Client: The target is an XRE family transcriptional regulator from Paracoccus.

Target sequence: MDIETKTRLAHLNDMGLAATAIRLRAAFLVTGLGQLKELARAANISRTVLSNALSGSTYPNREVMKYLYRTHRIDFNFIMNGDFSQLPGDVQDRLFPALEVAKNEWDQRENSD

Starting minibinder: VNEDSRLTDEEFARLPQELLQRLRRAGLTSQETLLDAFEALVAAWKKPGSARAVREAMREFIQ

Here is the predicted structure of the unmutated complex.
């Protein structure tokens, strides 16, 4: 996947709530945990706090950000700014397909409302 | 624009990027520092009179 496509998928330099939520959803897919309650438990946050961040109602809680960085090498620059320059290549290989899934899921959600 | 007024969502939207750029120019780029700074910015945004509070929060991380 070329850099121009990665830049578009990550929404580089968009620190808005919606772009951040899409990137957080992609990171959630990469964890392989599958269920909201599993990520909430792993990050030691409530399901409500996590759900609000995934819906774009709030910015991600610091605890889920710490978990994603510590356990999955997904850093603040990616989640909050779409900047993938510090992501390891193996992490990028999983994240960019997950971004496509997360964006499609997000778009279907907005069309249902 | 009155600095004691509440920031609109549009006015706030540019501040995270500006904070990130200021921190990067200062060499303050550890994950913990970025998390601390951004959490303070968002918390200040929710306060009454948020324009001043947000400006104070951003300045704190540049010293």
């Amino acid at each position: 996947m070329d850099i121009e496509t990665k830049t578009r998928l990550a929404h580089l330099n968009d620190m808005g709530l919606a772009a951040t939520a899409i990137r957080l959803r992609a990171a959630f897919l990469v964890t392989g945990l599958g269920q909201l309650k599993e990520l909430a438990r792993a990050a030691n946050i409530s399901r409500t706090v996590l759900s609000n961040a995934l819906s774009g109602s709030t910015y991600p809680n610091r605890e889920v950000m710490k978990y994603l960085y510590r356990t999955h090498r997904i850093d603040f620059n990616f989640i909050m700014n779409g900047d993938f320059s510090q992501l390891p290549g193996d992490v990028q290989d999983r994240l960019f397909p997950a971004l496509e899934v997360a964006k499609n899921e997000w778009d279907q959600r907005e069309n249902s409302d | 624009v009155n600095e004691d007024s509440r920031l609109t969502d549009e006015e706030f939207a540019r501040l995270p990027q500006e904070l990130l750029q200021r921190l990067r120019r200062a060499g303050l780029t550890s994950q913990e520092t970025l998390l601390d700074a951004f959490e303070a910015l968002v918390a200040a945004w929710k306060k009454p009179g948020s324009a001043r509070a947000v400006r104070e929060a951003m300045r704190e991380f540049i010293q």

Consultant: All structures and binding effects here are computed estimates, untested by experiment.

Client: Binder Q17 contacts target N13 and M15, L35 touches target R62, M65 and F76, and D36 salt-bridges to that arginine. Are Q17K, L35E and D36W together likely to hurt?

Consultant: Yes, predicted binding falls sharply, with no reliable pose. Burying a charge at position 35 may contribute.

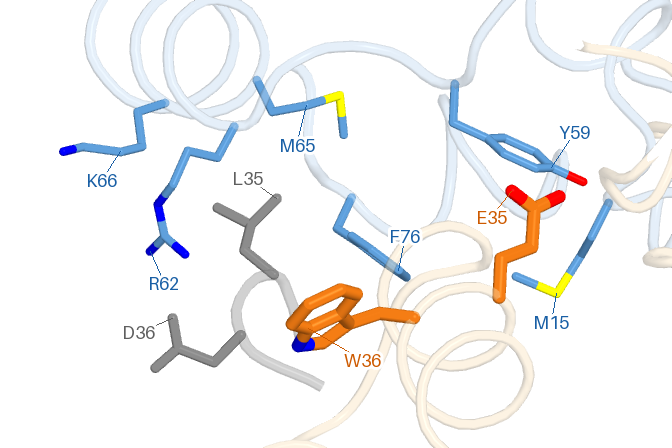
L35E and D36W overlaid on the earlier pose near target R62 and F76, with old side chains gray, new ones orange and target residues blue. Each close-up shows one of several predicted models, with close polar atoms joined by dashes; the description keeps to bonds found in a majority of the models.

Client: Binder R24 contacts target N77 and D83, D36 pairs with target R62, and F38 meets target Y59, F76 and M80. How does the R24I, D36L, F38Y mutant compare?

Consultant: It is expected to bind far more weakly than the incumbent, our best design so far. Its placement is uncertain, perhaps because salt bridges are removed.

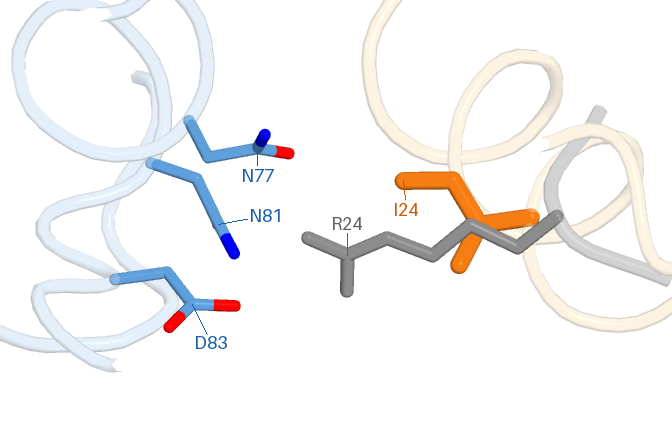
R24I overlaid near target N77, N81 and D83.

Client: Binder L34 rests against target F76. Briefly, how does L34V change binding?

Consultant: It badly erodes predicted binding, leaving no convincing pose. Valine may be too short to reach the ring, and it suits helices less well.

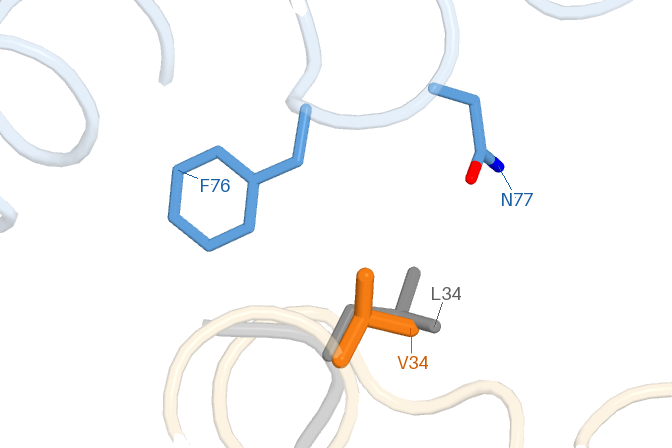
L34V beside target F76 and N77.

Client: Binder Q31 touches target Y69 and D75 and hydrogen-bonds to the F76 backbone. Does Q31E improve binding?

Consultant: No, modelled binding is much worse. Repulsion from target D75 is plausible, but no dependable pose confirms it.

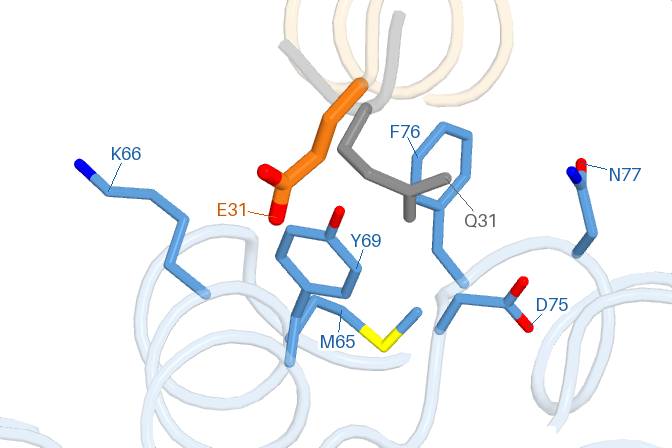
Q31E among target Y69, D75 and F76.

Client: Binder P16 lies against target M15. How would you characterise P16A?

Consultant: Very favourable: predicted binding improves greatly, making this the incumbent. Alanine keeps the M15 contact, while binder F12 and W45 take over from V42 against target Y59. Removing proline probably lets the first helix settle better.

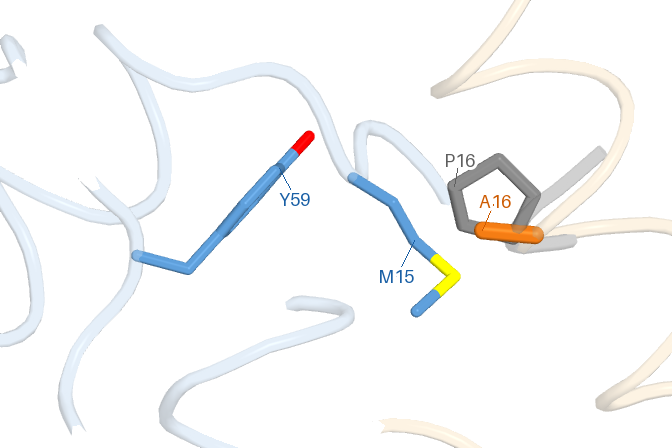
P16A with target M15 and Y59.

Client: Binder F12 touches target Y59, which V42 grazes; L34 and L35 meet target F76, with L35 also reaching M65. Do F12K, L34N, L35M and V42A do anything at all?

Consultant: Yes, they greatly weaken predicted binding. Binder N34 keeps its contact and M35 adds target R62 and K66, but K12 hardly reaches Y59 and A42 loses touch. Reduced hydrophobic cover may be responsible.

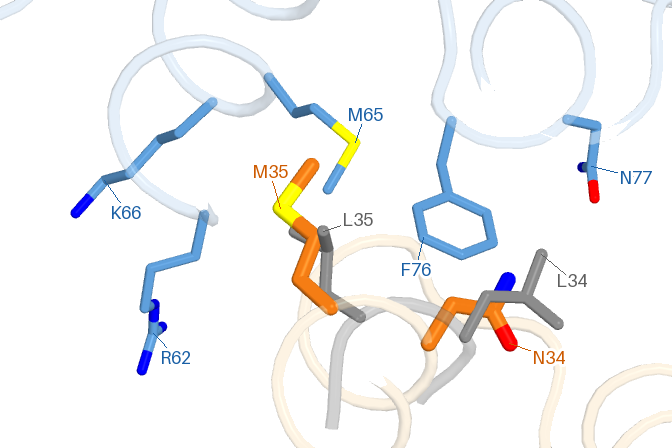
L35M and L34N near target R62, M65 and F76.

Client: Binder A13 grazes target M15, G16 and Y59, and Q17 contacts N13 and M15. Binder F38 sits among target M15, Y59, F76 and M80, and E39 pairs with R62. Would A13L, Q17S, F38V and E39Q hurt?

Consultant: Yes, the predicted loss is large, and no trustworthy complex emerges. Valine probably underfills the phenylalanine's pocket.

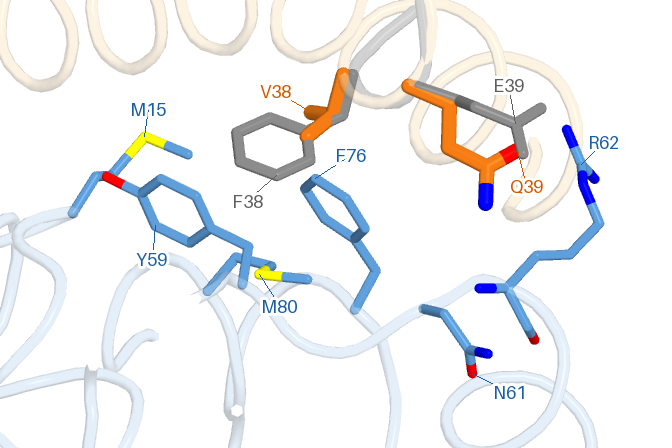
F38V and E39Q overlaid near target Y59, R62, F76 and M80.

Client: Given binder E39's salt bridge to target R62, how does E39Q alone compare with the incumbent?

Consultant: It is predicted to bind about equally and is not kept. Glutamine hydrogen-bonds to the target's P60 backbone instead, possibly compensating. That points to the other mutations in the previous mutant.

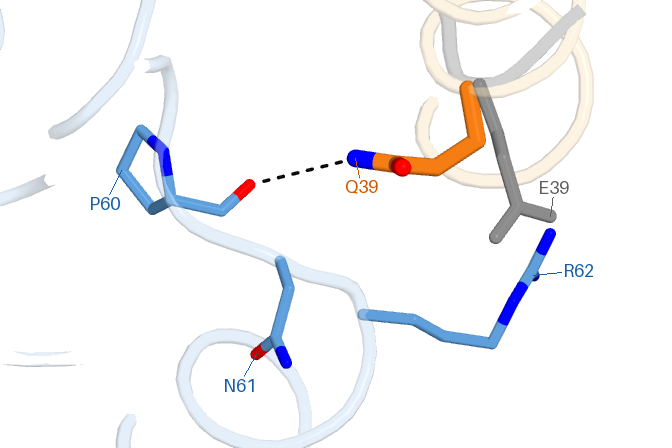
E39Q beside target P60, N61 and R62.

Client: Binder D9 touches target L17, F38 fills the hydrophobic pocket, and E39 pairs with target R62. How do D9Y, F38Y and E39M change binding?

Consultant: They severely erode it in the model, leaving the pose unresolved. The pocket may tolerate tyrosine's hydroxyl poorly, though this mutant cannot isolate that.

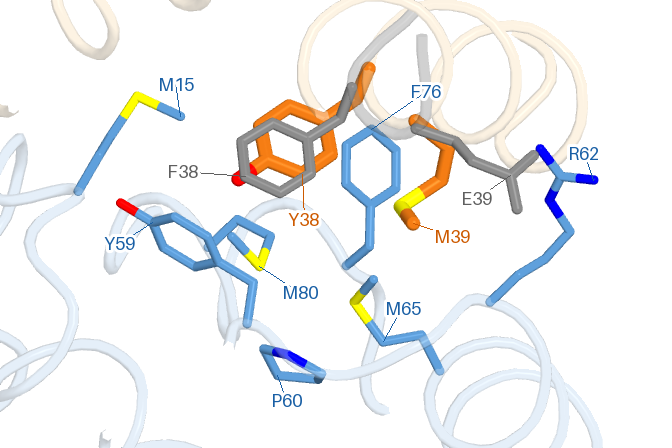
F38Y and E39M near target Y59, R62, F76 and M80.

Client: Binder D9 touches target L17, A16 meets target M15, and Q31 contacts target Y69 and F76. Do D9Q, A16P and Q31E improve binding?

Consultant: No, predicted binding is far worse. Those contacts persist and Q9 adds a hydrogen bond to target Y59, but E31 sits near the negative target D75. Restoring proline undoes a beneficial mutation, making it a strong suspect.

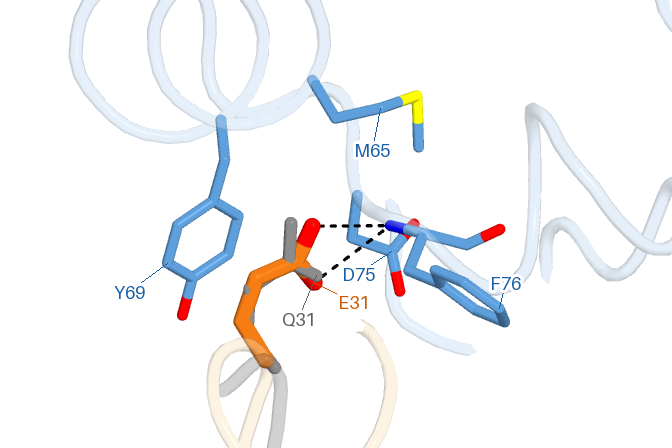
Q31E with target M65, Y69, D75 and F76.

Client: Binder A13 skims the target, L20 touches target M15 and N81, F38 fills the pocket, and E39 pairs with target R62. How would you characterise A13N, L20D, F38A and E39K?

Consultant: Unfavourable: computed binding suffers heavily, with no credible pose. Likely causes include stripping hydrophobic contacts and facing arginine with lysine.

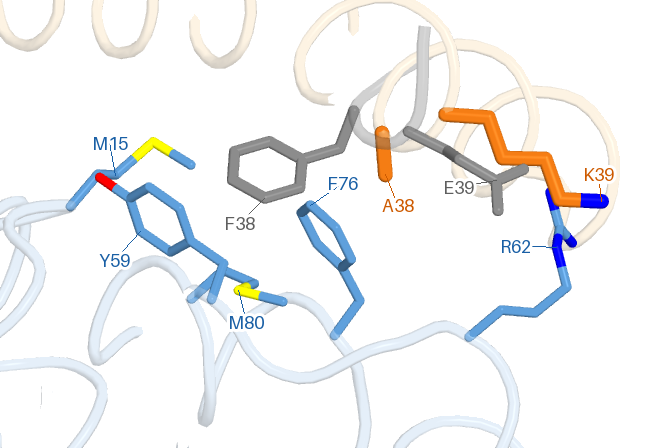
F38A and E39K overlaid near target M15, R62 and F76.

Client: Binder A13 brushes target M15, G16 and Y59, R24 engages target N77 and D83, and Q31 contacts target Y69 and F76. Do A13W, R24H and Q31A do anything?

Consultant: Yes, they weaken predicted binding drastically, and the binder cannot be placed reliably. Lost polar contacts or crowding by tryptophan could explain it.

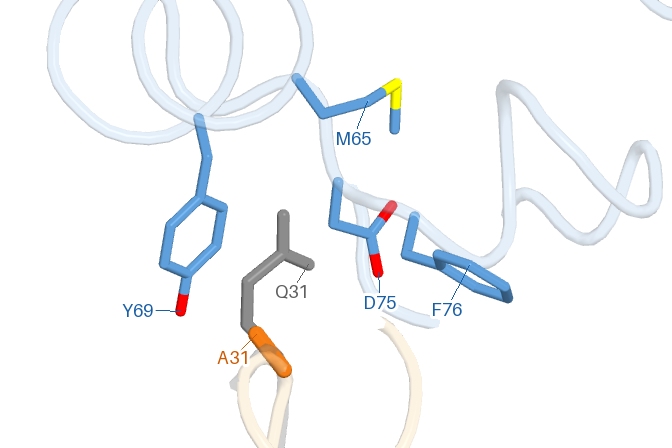
Q31A overlaid near target Y69, D75 and F76.

Client: Binder L19 and P48 make no lasting target contact, while Q31 meets target Y69 and F76. Are L19N, Q31E and P48S likely to hurt?

Consultant: No, they are predicted to help, and this becomes the incumbent. N19 and S48 stay off the interface, E31 keeps the backbone hydrogen bond despite nearby target D75, and binder A13 now meets target M15. Since Q31E alone hurts the starting design, context apparently matters; the contacts don't clearly explain the gain.

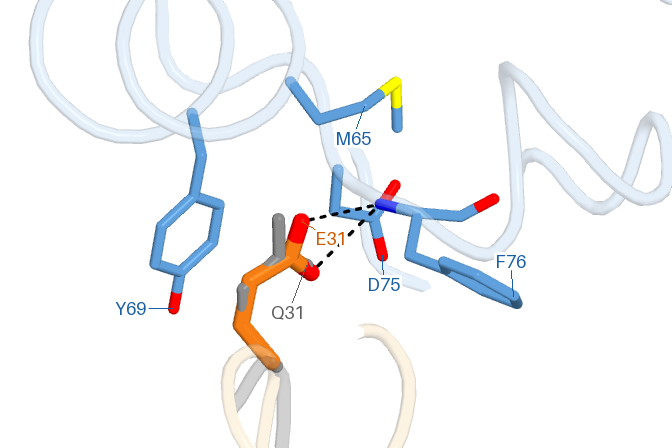
Q31E facing target Y69, D75 and F76.

Client: Binder D9 touches target L17, while binder S50, E60 and F61 have no stable target contacts. How does the D9P, S50T, E60R, F61S mutant compare?

Consultant: It is predicted to bind more tightly and becomes the incumbent. P9 only grazes L17, the others remain uninvolved, and binder W45 loosens from target Y59. These contacts don't account for the improvement.

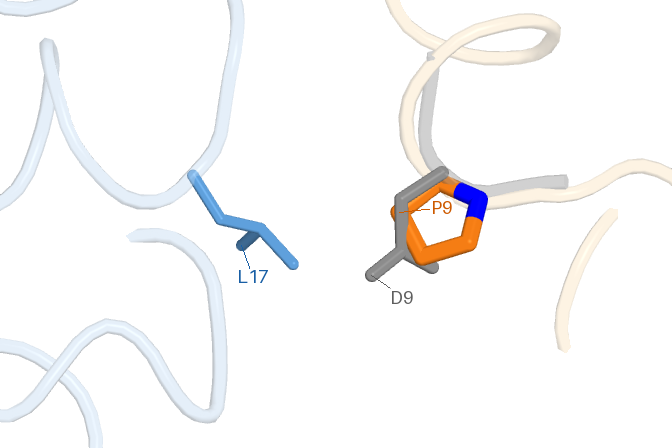
D9P beside target L17.

Client: Binder F38 nestles among target M15, Y59, F76 and M80. How does F38Y alone change binding?

Consultant: It sharply erodes modelled binding. Tyrosine hydrogen-bonds to target N77 and N81 but leaves M15 and Y59. Binder Q17 also loses target N13, and L20 loses M15. Satisfying the hydroxyl seems to pull the interface out of register.

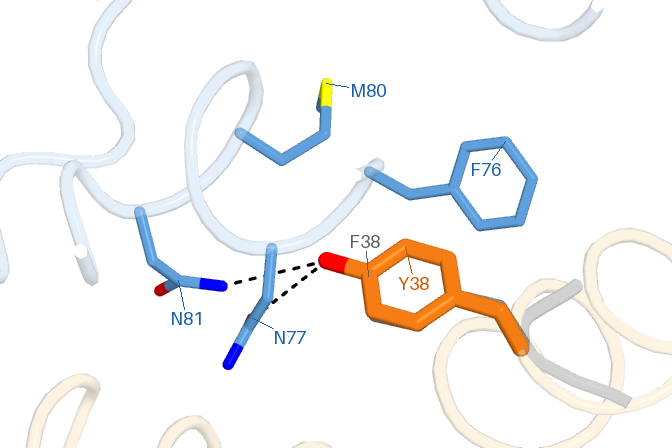
F38Y near target F76, N77, M80 and N81, with the old binder laid onto the new pose.

Client: Binder L34 leans on target F76. Does L34F improve binding?

Consultant: No, the prediction is roughly neutral, so the incumbent stays. Phenylalanine keeps that contact. Given the valine result, sufficient reach seems necessary, while extra bulk adds nothing.

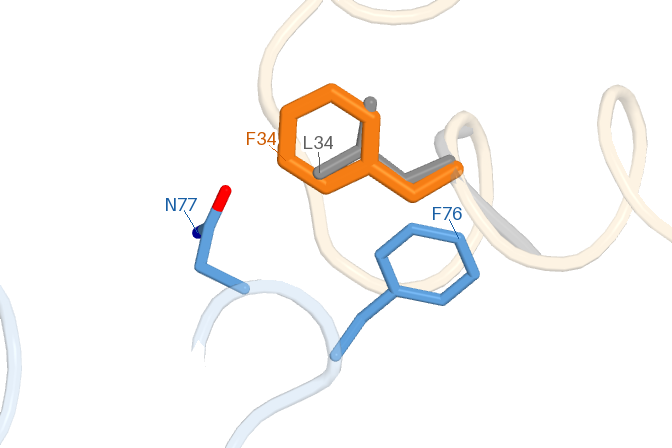
L34F beside target F76 and N77.

Client: Binder Q17 contacts target N13 and M15, R24 engages target N77 and D83, and E31 meets target Y69, D75 and F76. How would you characterise Q17H, R24K and E31Q?

Consultant: Neutral: predicted binding is essentially unaltered, and they are not kept. H17 and K24 preserve their predecessors' contacts, and Q31 keeps Y69 and F76 while leaving D75. Similar chemistry probably does the same job.

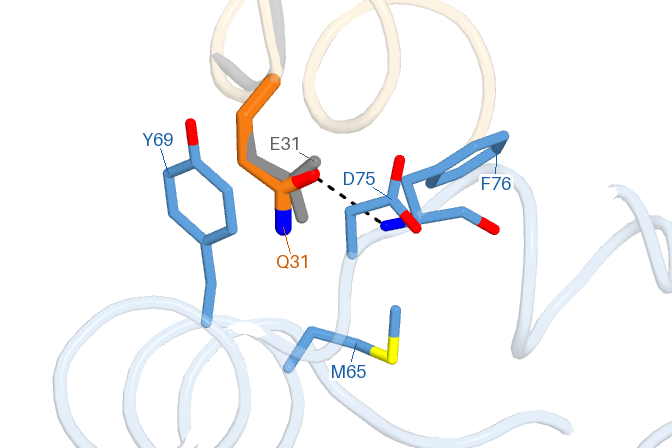
E31Q near target Y69, D75 and F76.

Client: Binder A16 touches target M15, L35 meets target M65 and F76, E39 pairs with target R62, and W45 grazes target Y59. Do A16F, L35Y, E39W and W45H do anything?

Consultant: Yes, they greatly weaken expected binding. F16 adds target F76 and Y35 hydrogen-bonds to the target backbone at P60 through R62, but W39 scarcely touches and H45 disengages. The salt bridge goes, as does binder L20's contact with target N81. Bulky rings may displace the helices.

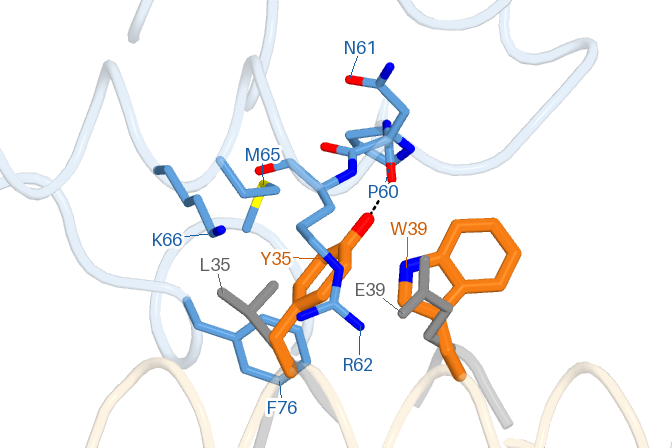
L35Y and E39W near target P60, N61, R62 and M65.

Client: Which design is best overall?

Consultant: The one carrying D9P, P16A, L19N, Q31E, P48S, S50T, E60R and F61S. Its interface is confidently modelled, and its predicted binding is far better than the starting design's.

Final sequence: VNEDSRLTPEEFARLAQENLQRLRRAGLTSEETLLDAFEALVAAWKKSGTARAVREAMRRSIQ

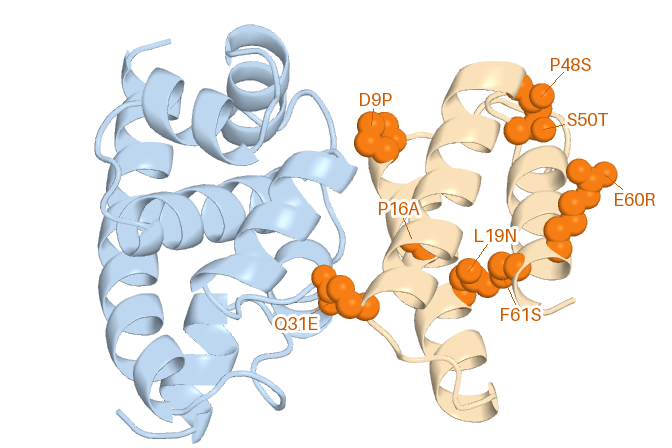
The final complex, with the target pale blue, the binder pale orange and mutated side chains as orange spheres.

Client: What does this target want from a binder?

Consultant: The predictions favor a hydrophobic core: binder F38 among target M15, Y59, F76 and M80, leucines at 34 and 35 against F76, and binder F12 against Y59. Phenylalanine also serves at 34. Binder A13, A16 and L20 cover target M15, with alanine strongly preferred over proline at 16.

Around that core, they favor hydrogen-bonding side chains at 17 and 31, for target N13 and the F76 backbone, and a positive one at 24 for target D83. Binder E32, D36 and E39 pair with target R62, although 39 tolerates glutamine.

They argue against valine at 34, tyrosine at 38, and combinations that shrink, charge or overfill the core. New hydrogen bonds do not appear to repay lost hydrophobic fit.